Designing a minibinder against a Bacteroidota guanosine polyphosphate synthetase/pyrophosphohydrolase

The target is a Bacteroidota protein annotated as a guanosine polyphosphate synthetase/pyrophosphohydrolase, possibly one domain of it. The site is mostly helical, with adjoining strands and a loop.

Target sequence: MNNSKSQADLYRDALYFACKAHEGQKMSTSIPNVEFPYFLHITEVMTETLIAFQETNNQKLNQDLGVLVAILHDTIEDTSVTLEEIETKYGTEVKNGVWAMTKNEILPKEKQMNDSLEKLLKQPKEVQFVKLADRIVNLKEPPHYWNLEKRKRYQKEAQTILEKLGSTNEYLAKRLEDKIKNYEQYF

Starting binder, 64 residues: NTAEAFVFAFSARYDLVQEHIEELEEEGGETSEEEIKLLYEFLATMFEDMPPSAQEAVKKHFSQ

The two are predicted to dock like this:
Amino acid sequence: MNNSKSQADLYRDALYFACKAHEGQKMSTSIPNVEFPYFLHITEVMTETLIAFQETNNQKLNQDLGVLVAILHDTIEDTSVTLEEIETKYGTEVKNGVWAMTKNEILPKEKQMNDSLEKLLKQPKEVQFVKLADRIVNLKEPPHYWNLEKRKRYQKEAQTILEKLGSTNEYLAKRLEDKIKNYEQYF
Amino acid sequence: NTAEAFVFAFSARYDLVQEHIEELEEEGGETSEEEIKLLYEFLATMFEDMPPSAQEAVKKHFSQ
């Protein structure tokens, strides 16, 4: 029986699993030649998601589902981790949530965001919180090499996410709206 | 316990950042100094976004 673990132990174990999966992966920053370990992004998304649950204060919500999906959300897209692995370790709901967060690369690039949003709309609210949190975290000073057109396109994408998912959580919707507005400082 | 989850998430991030800073200090140079500054700002931003109860739990954890 694996039910003796505390919630903190569950989240710690998931973080270590994700950390190993993302080993060596870097993320670009606004400063040339400066990169961070990608795992730092994972911790940001986890934290934003935790804050959303705290601010929502709804005991019917499954916090573990949201937090585990936040920790694991890029493992299928970016690593060799499989959906079967996630299902075995964390269950079907977590696997389904991570899949909904994953872009389907078989599709044309212009259709990938809409496909992901359609999958997310079929998921519990807790998974949709993760998509909002992920975009909030990413609406910071962009990589130094993004041109103006790409920055504007990224802002438009964020507006679409807000329109499709924003009704699921008032706190996250307001956070995302503010981040979208402030993103214009980087044009 | 939500407060404990915040302490753990921050602690795990702090440990990883410290390991990365140690690697950058071994390399040296102006680029490494900027990276170190950004890493500390990154930790500070995460801390500032936490609810007050989580901030107090984190402070208690690291002041011991």
């Amino acid at each position: 029986m694996n039910n003796s673990k505390s919630q903190a132990d569950l989240y710690r174990d998931a973080l270590y699993f994700a950390c190993k999966a993302h080993e060596g992966q870097k993320m670009s920053t606004s400063i040339p030649n400066v990169e961070f370990p990608y795992f730092l992004h994972i911790t940001e998304v986890m934290t934003e998601t935790l804050i959303a649950f705290q601010e929502t204060n709804n005991q019917k919500l499954n916090q573990d589902l949201g937090v585990l999906v936040a920790i694991l959300h890029d493992t299928i897209e970016d690593t060799s981790v499989t959906l079967e692995e996630i299902e075995t370790k964390y269950g079907t709901e977590v696997k389904n949530g991570v899949w909904a967060m994953t872009k389907n690369e078989i599709l044309p690039k212009e259709k990938q965001m809409n496909d992901s949003l359609e999958k997310l709309l079929k998921q519990p609210k807790e998974v949709q919180f993760v998509k909002l949190a992920d975009r909030i975290v990413n609406l910071k000073e962009p990589p130094h090499y993004w041109n103006l057109e790409k920055r504007k396109r990224y802002q438009k994408e964020a507006q679409t996410i807000l329109e499709k998912l924003g009704s699921t959580n008032e706190y996250l919707a307001k956070r995302l709206e503010d981040k979208i507005k402030n993103y214009e400082q980087y044009f | 316990n939500t407060a404990e989850a915040f302490v753990f998430a921050f602690s795990a991030r702090y440990d990883l950042v410290q390991e990365h800073i140690e690697e950058l200090e071994e390399e040296g140079g102006e680029t490494s100094e900027e990276e170190i500054k950004l890493l500390y700002e990154f930790l500070a931003t995460m801390f500032e976004d936490m609810p007050p109860s989580a901030q107090e739990a984190v402070k208690k954890h690291f002041s011991q």

All structures and outcomes here are computed from models of the complex, not measured. Each variant makes one substitution in the template, the best binder so far.

1. What does Asn1→Tyr do at the binder's tip, where asparagine grazes the target's Gln7? Prediction: the variant is a poorer predicted binder. It has no reliable pose, so the cause is uncertain, though the ring may be hard to accommodate.

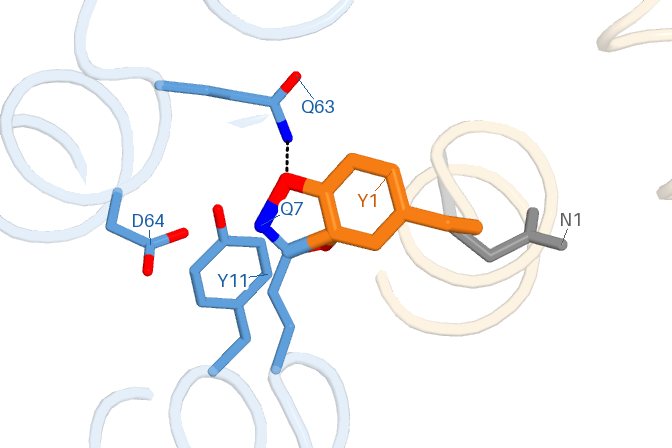
Asn1→Tyr near the target's Gln7 and Tyr11, with the old side chain gray, the new one orange and target residues blue. In every panel, a dashed line is a polar contact in that particular model; a bond that most other predictions lack is treated as absent in the text.

2. How does Phe8→Ile fare in the binder's first helix, where the ring lies against the target's Tyr11, Arg12 and Leu15? Prediction: it is expected to be a much stronger binder. Isoleucine keeps Tyr11 and Arg12 and trades Leu15 for the target's Ala8. A compact, branched hydrophobe probably fits this helical surface better. The variant becomes the template.

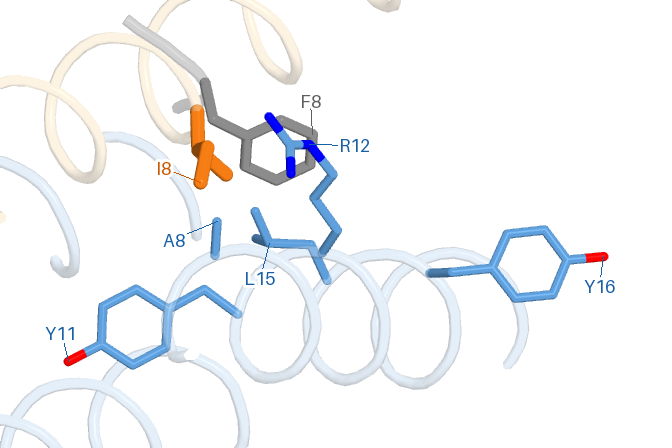
Phe8→Ile with the target's Ala8, Tyr11, Arg12 and Leu15.

3. What follows from Glu4→Arg, given that glutamate touches the target's Ala8 and forms a salt bridge with its Arg12? Prediction: binding is expected to stay about the same. Arginine keeps the Ala8 contact but places a positive charge near Arg12, suggesting that the salt bridge contributes little. The template stays.

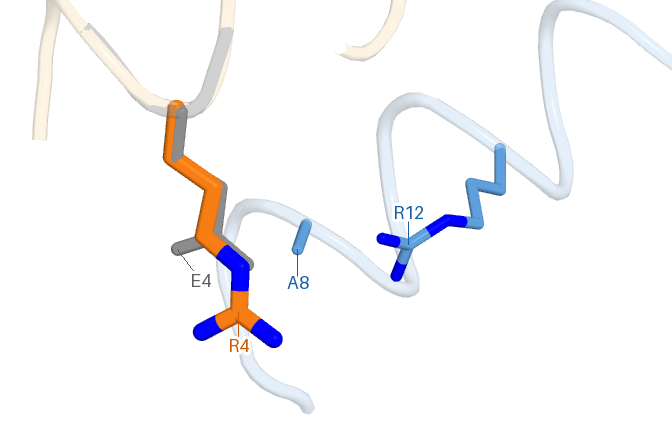
Glu4→Arg with the target's Ala8 and Arg12.

4. What happens with Ala5→Gln, where alanine sits against the target's Tyr11 and Leu50? Prediction: the variant comes out level and is not kept. Glutamine retains both contacts and hydrogen-bonds to the target's Gln7 and Gln63, while the binder's Asn1 loses a backbone bond to Gln7. The new bonds may merely replace bonds to water.

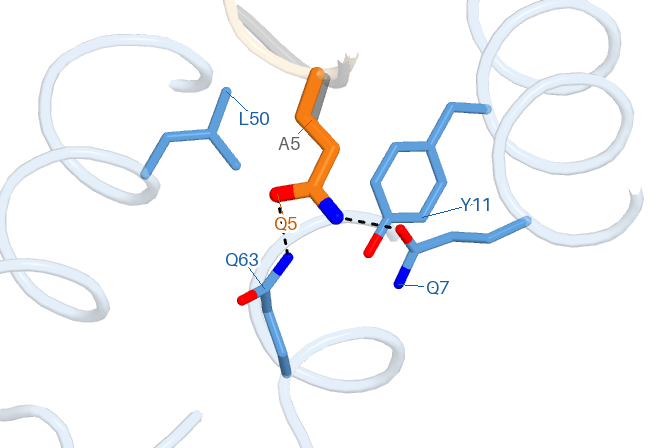
Ala5→Gln with the target's Gln7, Tyr11, Leu50 and Gln63.

5. What does Pro51→Gln do in the loop after the binder's second helix, where proline rests on the target's Ile51 and Gln54? Prediction: it is predicted to impair binding. Glutamine hydrogen-bonds with Gln54 but loses Ile51. Proline's nonpolar ring and backbone rigidity may be worth more than those bonds.

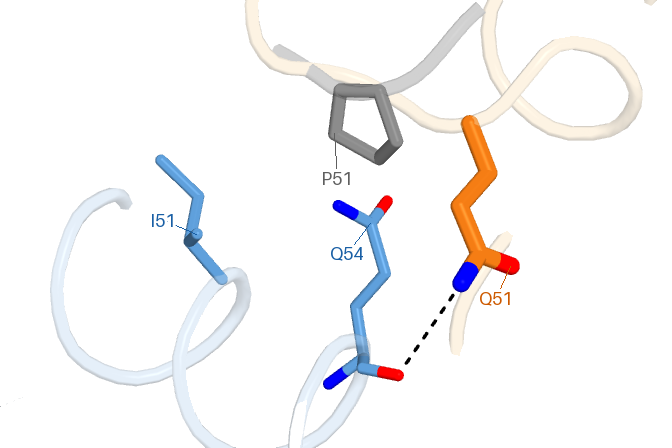
Pro51→Gln with the target's Ile51 and Gln54.

6. How does Phe6→Thr fare, where the first-helix phenylalanine covers the target's Thr47, Leu50 and Ile51? Prediction: it comes out far behind in the prediction. No dependable pose emerges. A small, partly polar side chain presumably leaves this largely hydrophobic patch poorly covered.

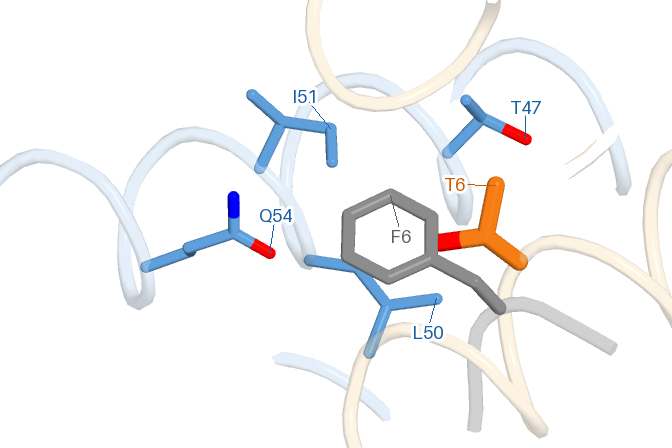
Phe6→Thr with the target's Thr47, Leu50, Ile51 and Gln54.

7. What follows from Ala9→Arg, where alanine meets the target's Met46? Prediction: the variant is expected to be a much weaker binder. The model cannot place it with confidence. The helices probably lie too close here for a long, charged side chain.

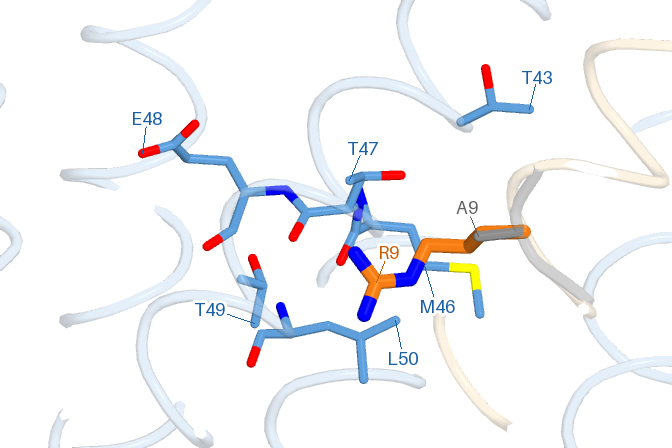
Ala9→Arg, laid onto the template's pose, with the target's Thr43, Met46, Thr47 and Leu50.

8. What does Phe6→Trp make of phenylalanine's place on the target's Thr47, Leu50 and Ile51? Prediction: it is a far poorer predicted binder. Tryptophan touches all three, so the contacts alone do not explain the loss. Its larger ring system may fit awkwardly.

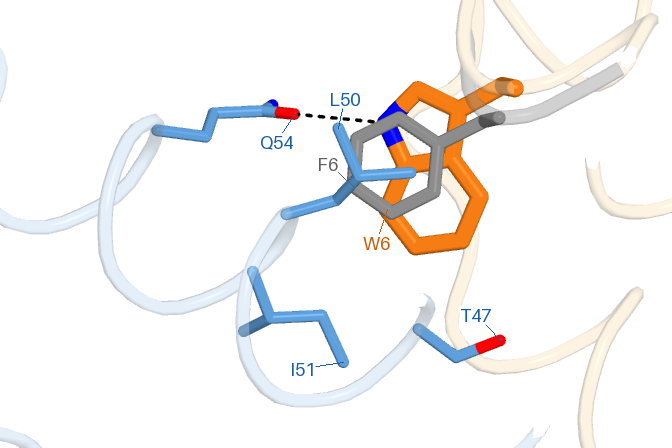
Phe6→Trp with the target's Thr47, Leu50, Ile51 and Gln54.

9. How does Phe6→Asn fare on that same target patch? Prediction: it is predicted to impair binding severely. Asparagine reaches only Leu50, and the binder's Pro51 loses the target's Gln54. A short polar amide is probably a poor partner for these nonpolar groups.

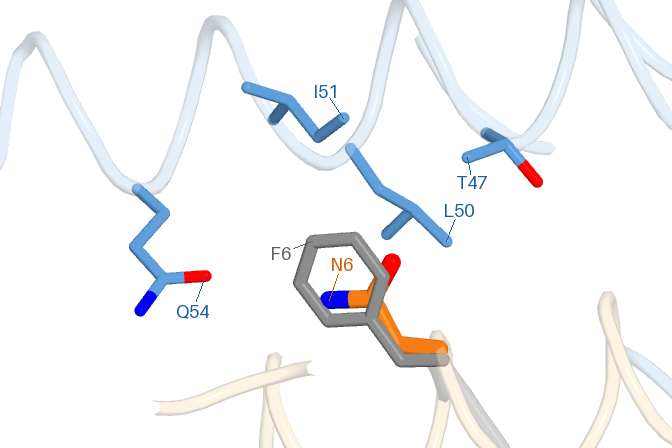
Phe6→Asn with the target's Thr47, Leu50, Ile51 and Gln54.

10. What happens when Phe6→Val puts an aliphatic side chain on that patch? Prediction: it comes out behind in the prediction, though by less than the threonine, tryptophan and asparagine variants. Valine keeps all three contacts, but the pose shifts and the binder's Asn1, Glu4 and Ala5 lose the target's Gln7, Ala8 and Tyr11, respectively. The position seems to need phenylalanine's size and shape as well as its hydrophobicity.

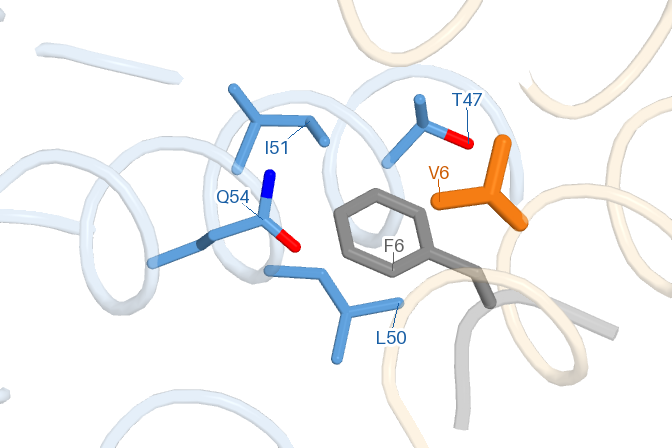
Phe6→Val with the target's Thr47, Leu50, Ile51 and Gln54.

11. What does Asn1→Ser do, now that asparagine's backbone hydrogen-bonds to the target's Gln7 in the template? Prediction: expected binding is essentially unchanged. Serine makes the same backbone bond, so a small polar residue appears to suffice where tyrosine fared worse. The template keeps asparagine.

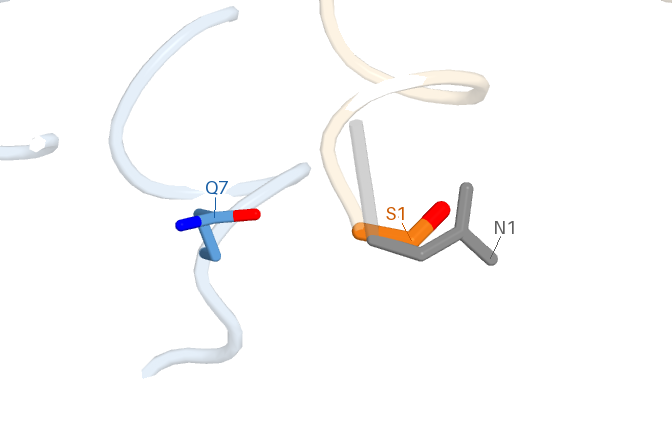
Asn1→Ser with the target's Gln7.

12. How does Leu16→Glu fare, where the first-helix leucine touches the target's Pro37, Phe39 and Leu40? Prediction: the variant is a better predicted binder. Glutamate keeps all three contacts, while the binder's Ala12 gains the target's Phe39 and the binder's Arg13 gains Leu40. Closer seating of the helix may help, but the contacts do not show why a charge is favored. This becomes the template.

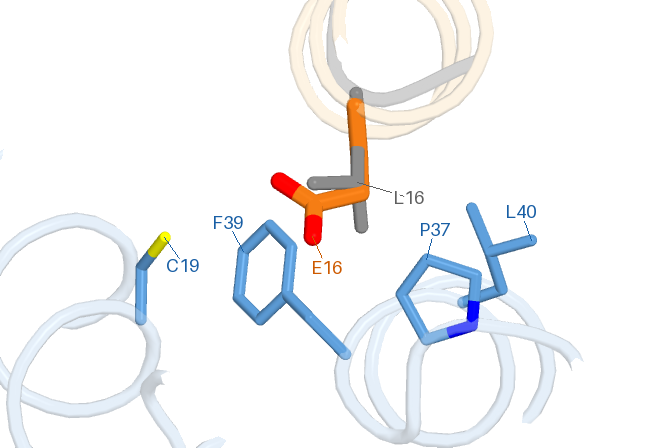
Leu16→Glu with the target's Cys19, Pro37, Phe39 and Leu40.

13. What follows from Ala9→Gly, which removes the methyl group touching the target's Met46? Prediction: it comes out about even and is not adopted. Glycine only brushes the target's Leu15, Thr43 and Met46, and the binder's Ala12 gains Leu15. Taken with the arginine variant, this suggests that smallness matters more than the methyl contact.

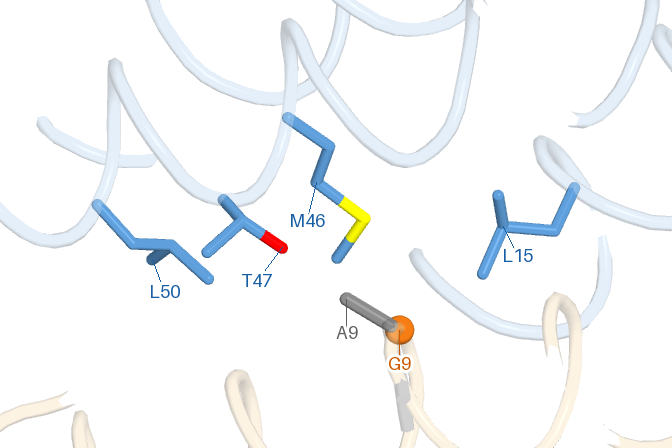
Ala9→Gly with the target's Leu15, Met46, Thr47 and Leu50.

14. What does Arg13→Met do, where arginine lies against the target's Leu40, Thr43 and Glu44, hydrogen-bonding to Thr43 and the Leu40 backbone? Prediction: it is predicted to improve binding. Methionine keeps only the packing against Thr43, and the binder's Met46 gains Glu44. Burying arginine's charge may have cost more than its hydrogen bonds repaid. The variant becomes the template.

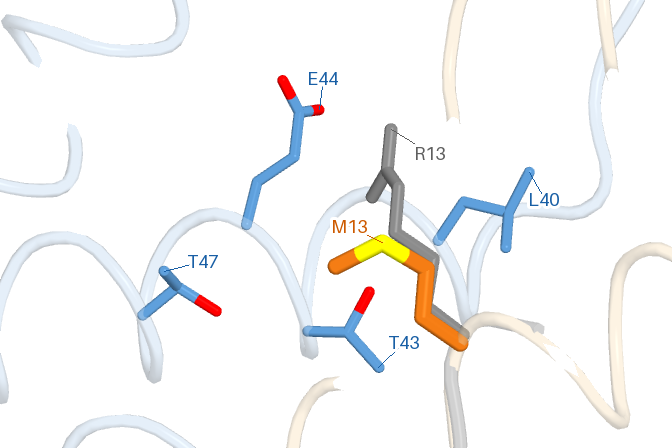
Arg13→Met with the target's Leu40, Thr43, Glu44 and Thr47.

15. How does Asp49→Leu fare in the binder's second helix, where aspartate only skims the target's Ile51? Prediction: expected binding stays much the same. Leucine packs against the target's Glu48 and Ile51, while the binder's Asn1 loses its bond to the target's Gln7. The added packing may be too peripheral to matter. The template stands.

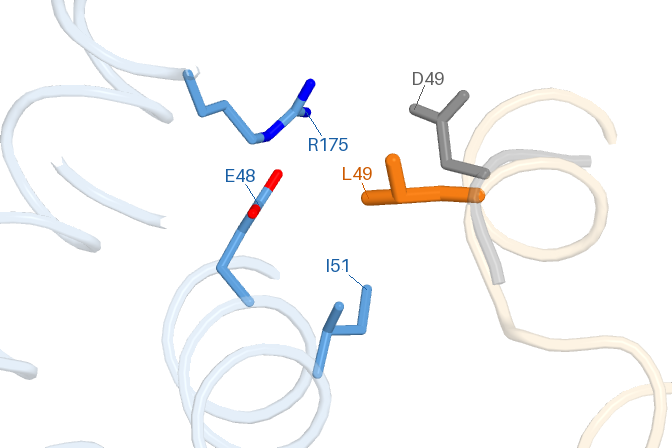
Asp49→Leu with the target's Glu48, Ile51 and Arg175.

16. What happens with Gln18→Met, at a first-helix position with no lasting target contact? Prediction: the variant is level with the template and is set aside. Methionine makes no persistent contact either, which likely explains the indifference.

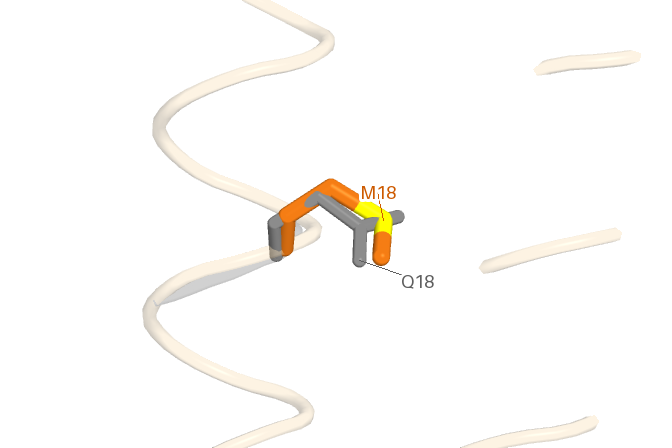
Gln18→Met, with no target residue near enough to draw.

17. What does Glu34→Leu do in the second helix, where glutamate has no regular partner on the target? Prediction: little change in binding is expected. Leucine lightly touches the target's Ile31 and Val34, and the binder's Glu35 gains the target's Phe36, apparently too little to count. The template is retained.

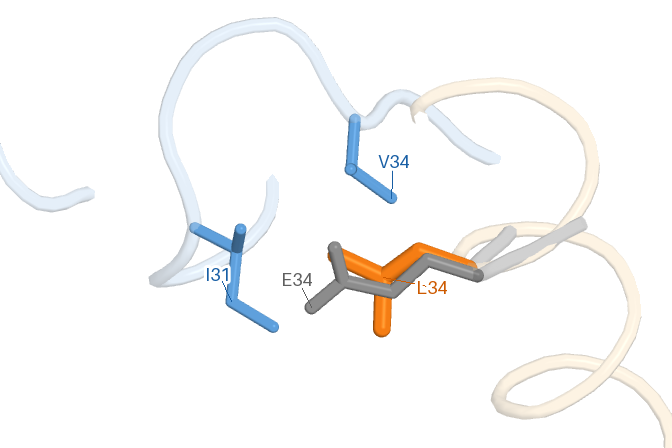
Glu34→Leu with the target's Ile31 and Val34.

The best design carries Phe8→Ile + Arg13→Met + Leu16→Glu. It is a far better predicted binder than the start, and its interface is modelled with confidence.

Final binder: NTAEAFVIAFSAMYDEVQEHIEELEEEGGETSEEEIKLLYEFLATMFEDMPPSAQEAVKKHFSQ

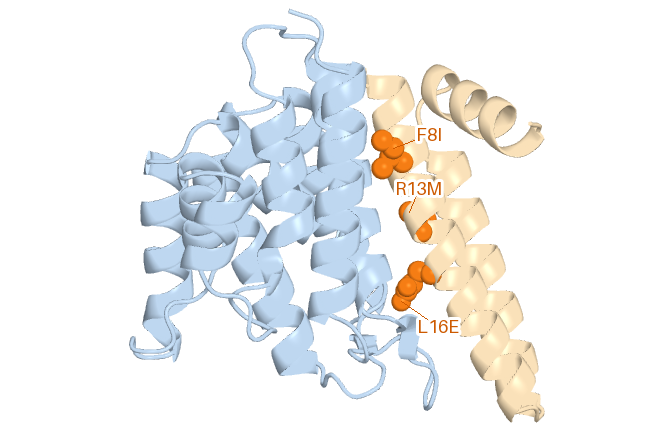
The final complex, with the target pale blue, the binder pale orange and side chains that differ from the start as orange spheres.

Against this target, the predictions favor a closely fitted first helix. Binder position 6 prefers phenylalanine on the target's Thr47, Leu50 and Ile51. Position 8 favors compact isoleucine beside the target's Ala8, Tyr11 and Arg12, and position 9 a tiny side chain facing its Met46. Methionine suits position 13 against the target's Thr43, and glutamate suits position 16 beside its Pro37, Phe39 and Leu40. Proline at 51 is worth keeping. The binder's Leu38, Leu39, Phe42 and Met46 add packing from the second helix, though none was varied.

The predictions disfavor threonine, asparagine, valine or tryptophan at 6, arginine at 9, tyrosine at 1 and glutamine at 51. Extra hydrogen bonds at 5 and added hydrophobicity at 18, 34 or 49 bring no predicted gain.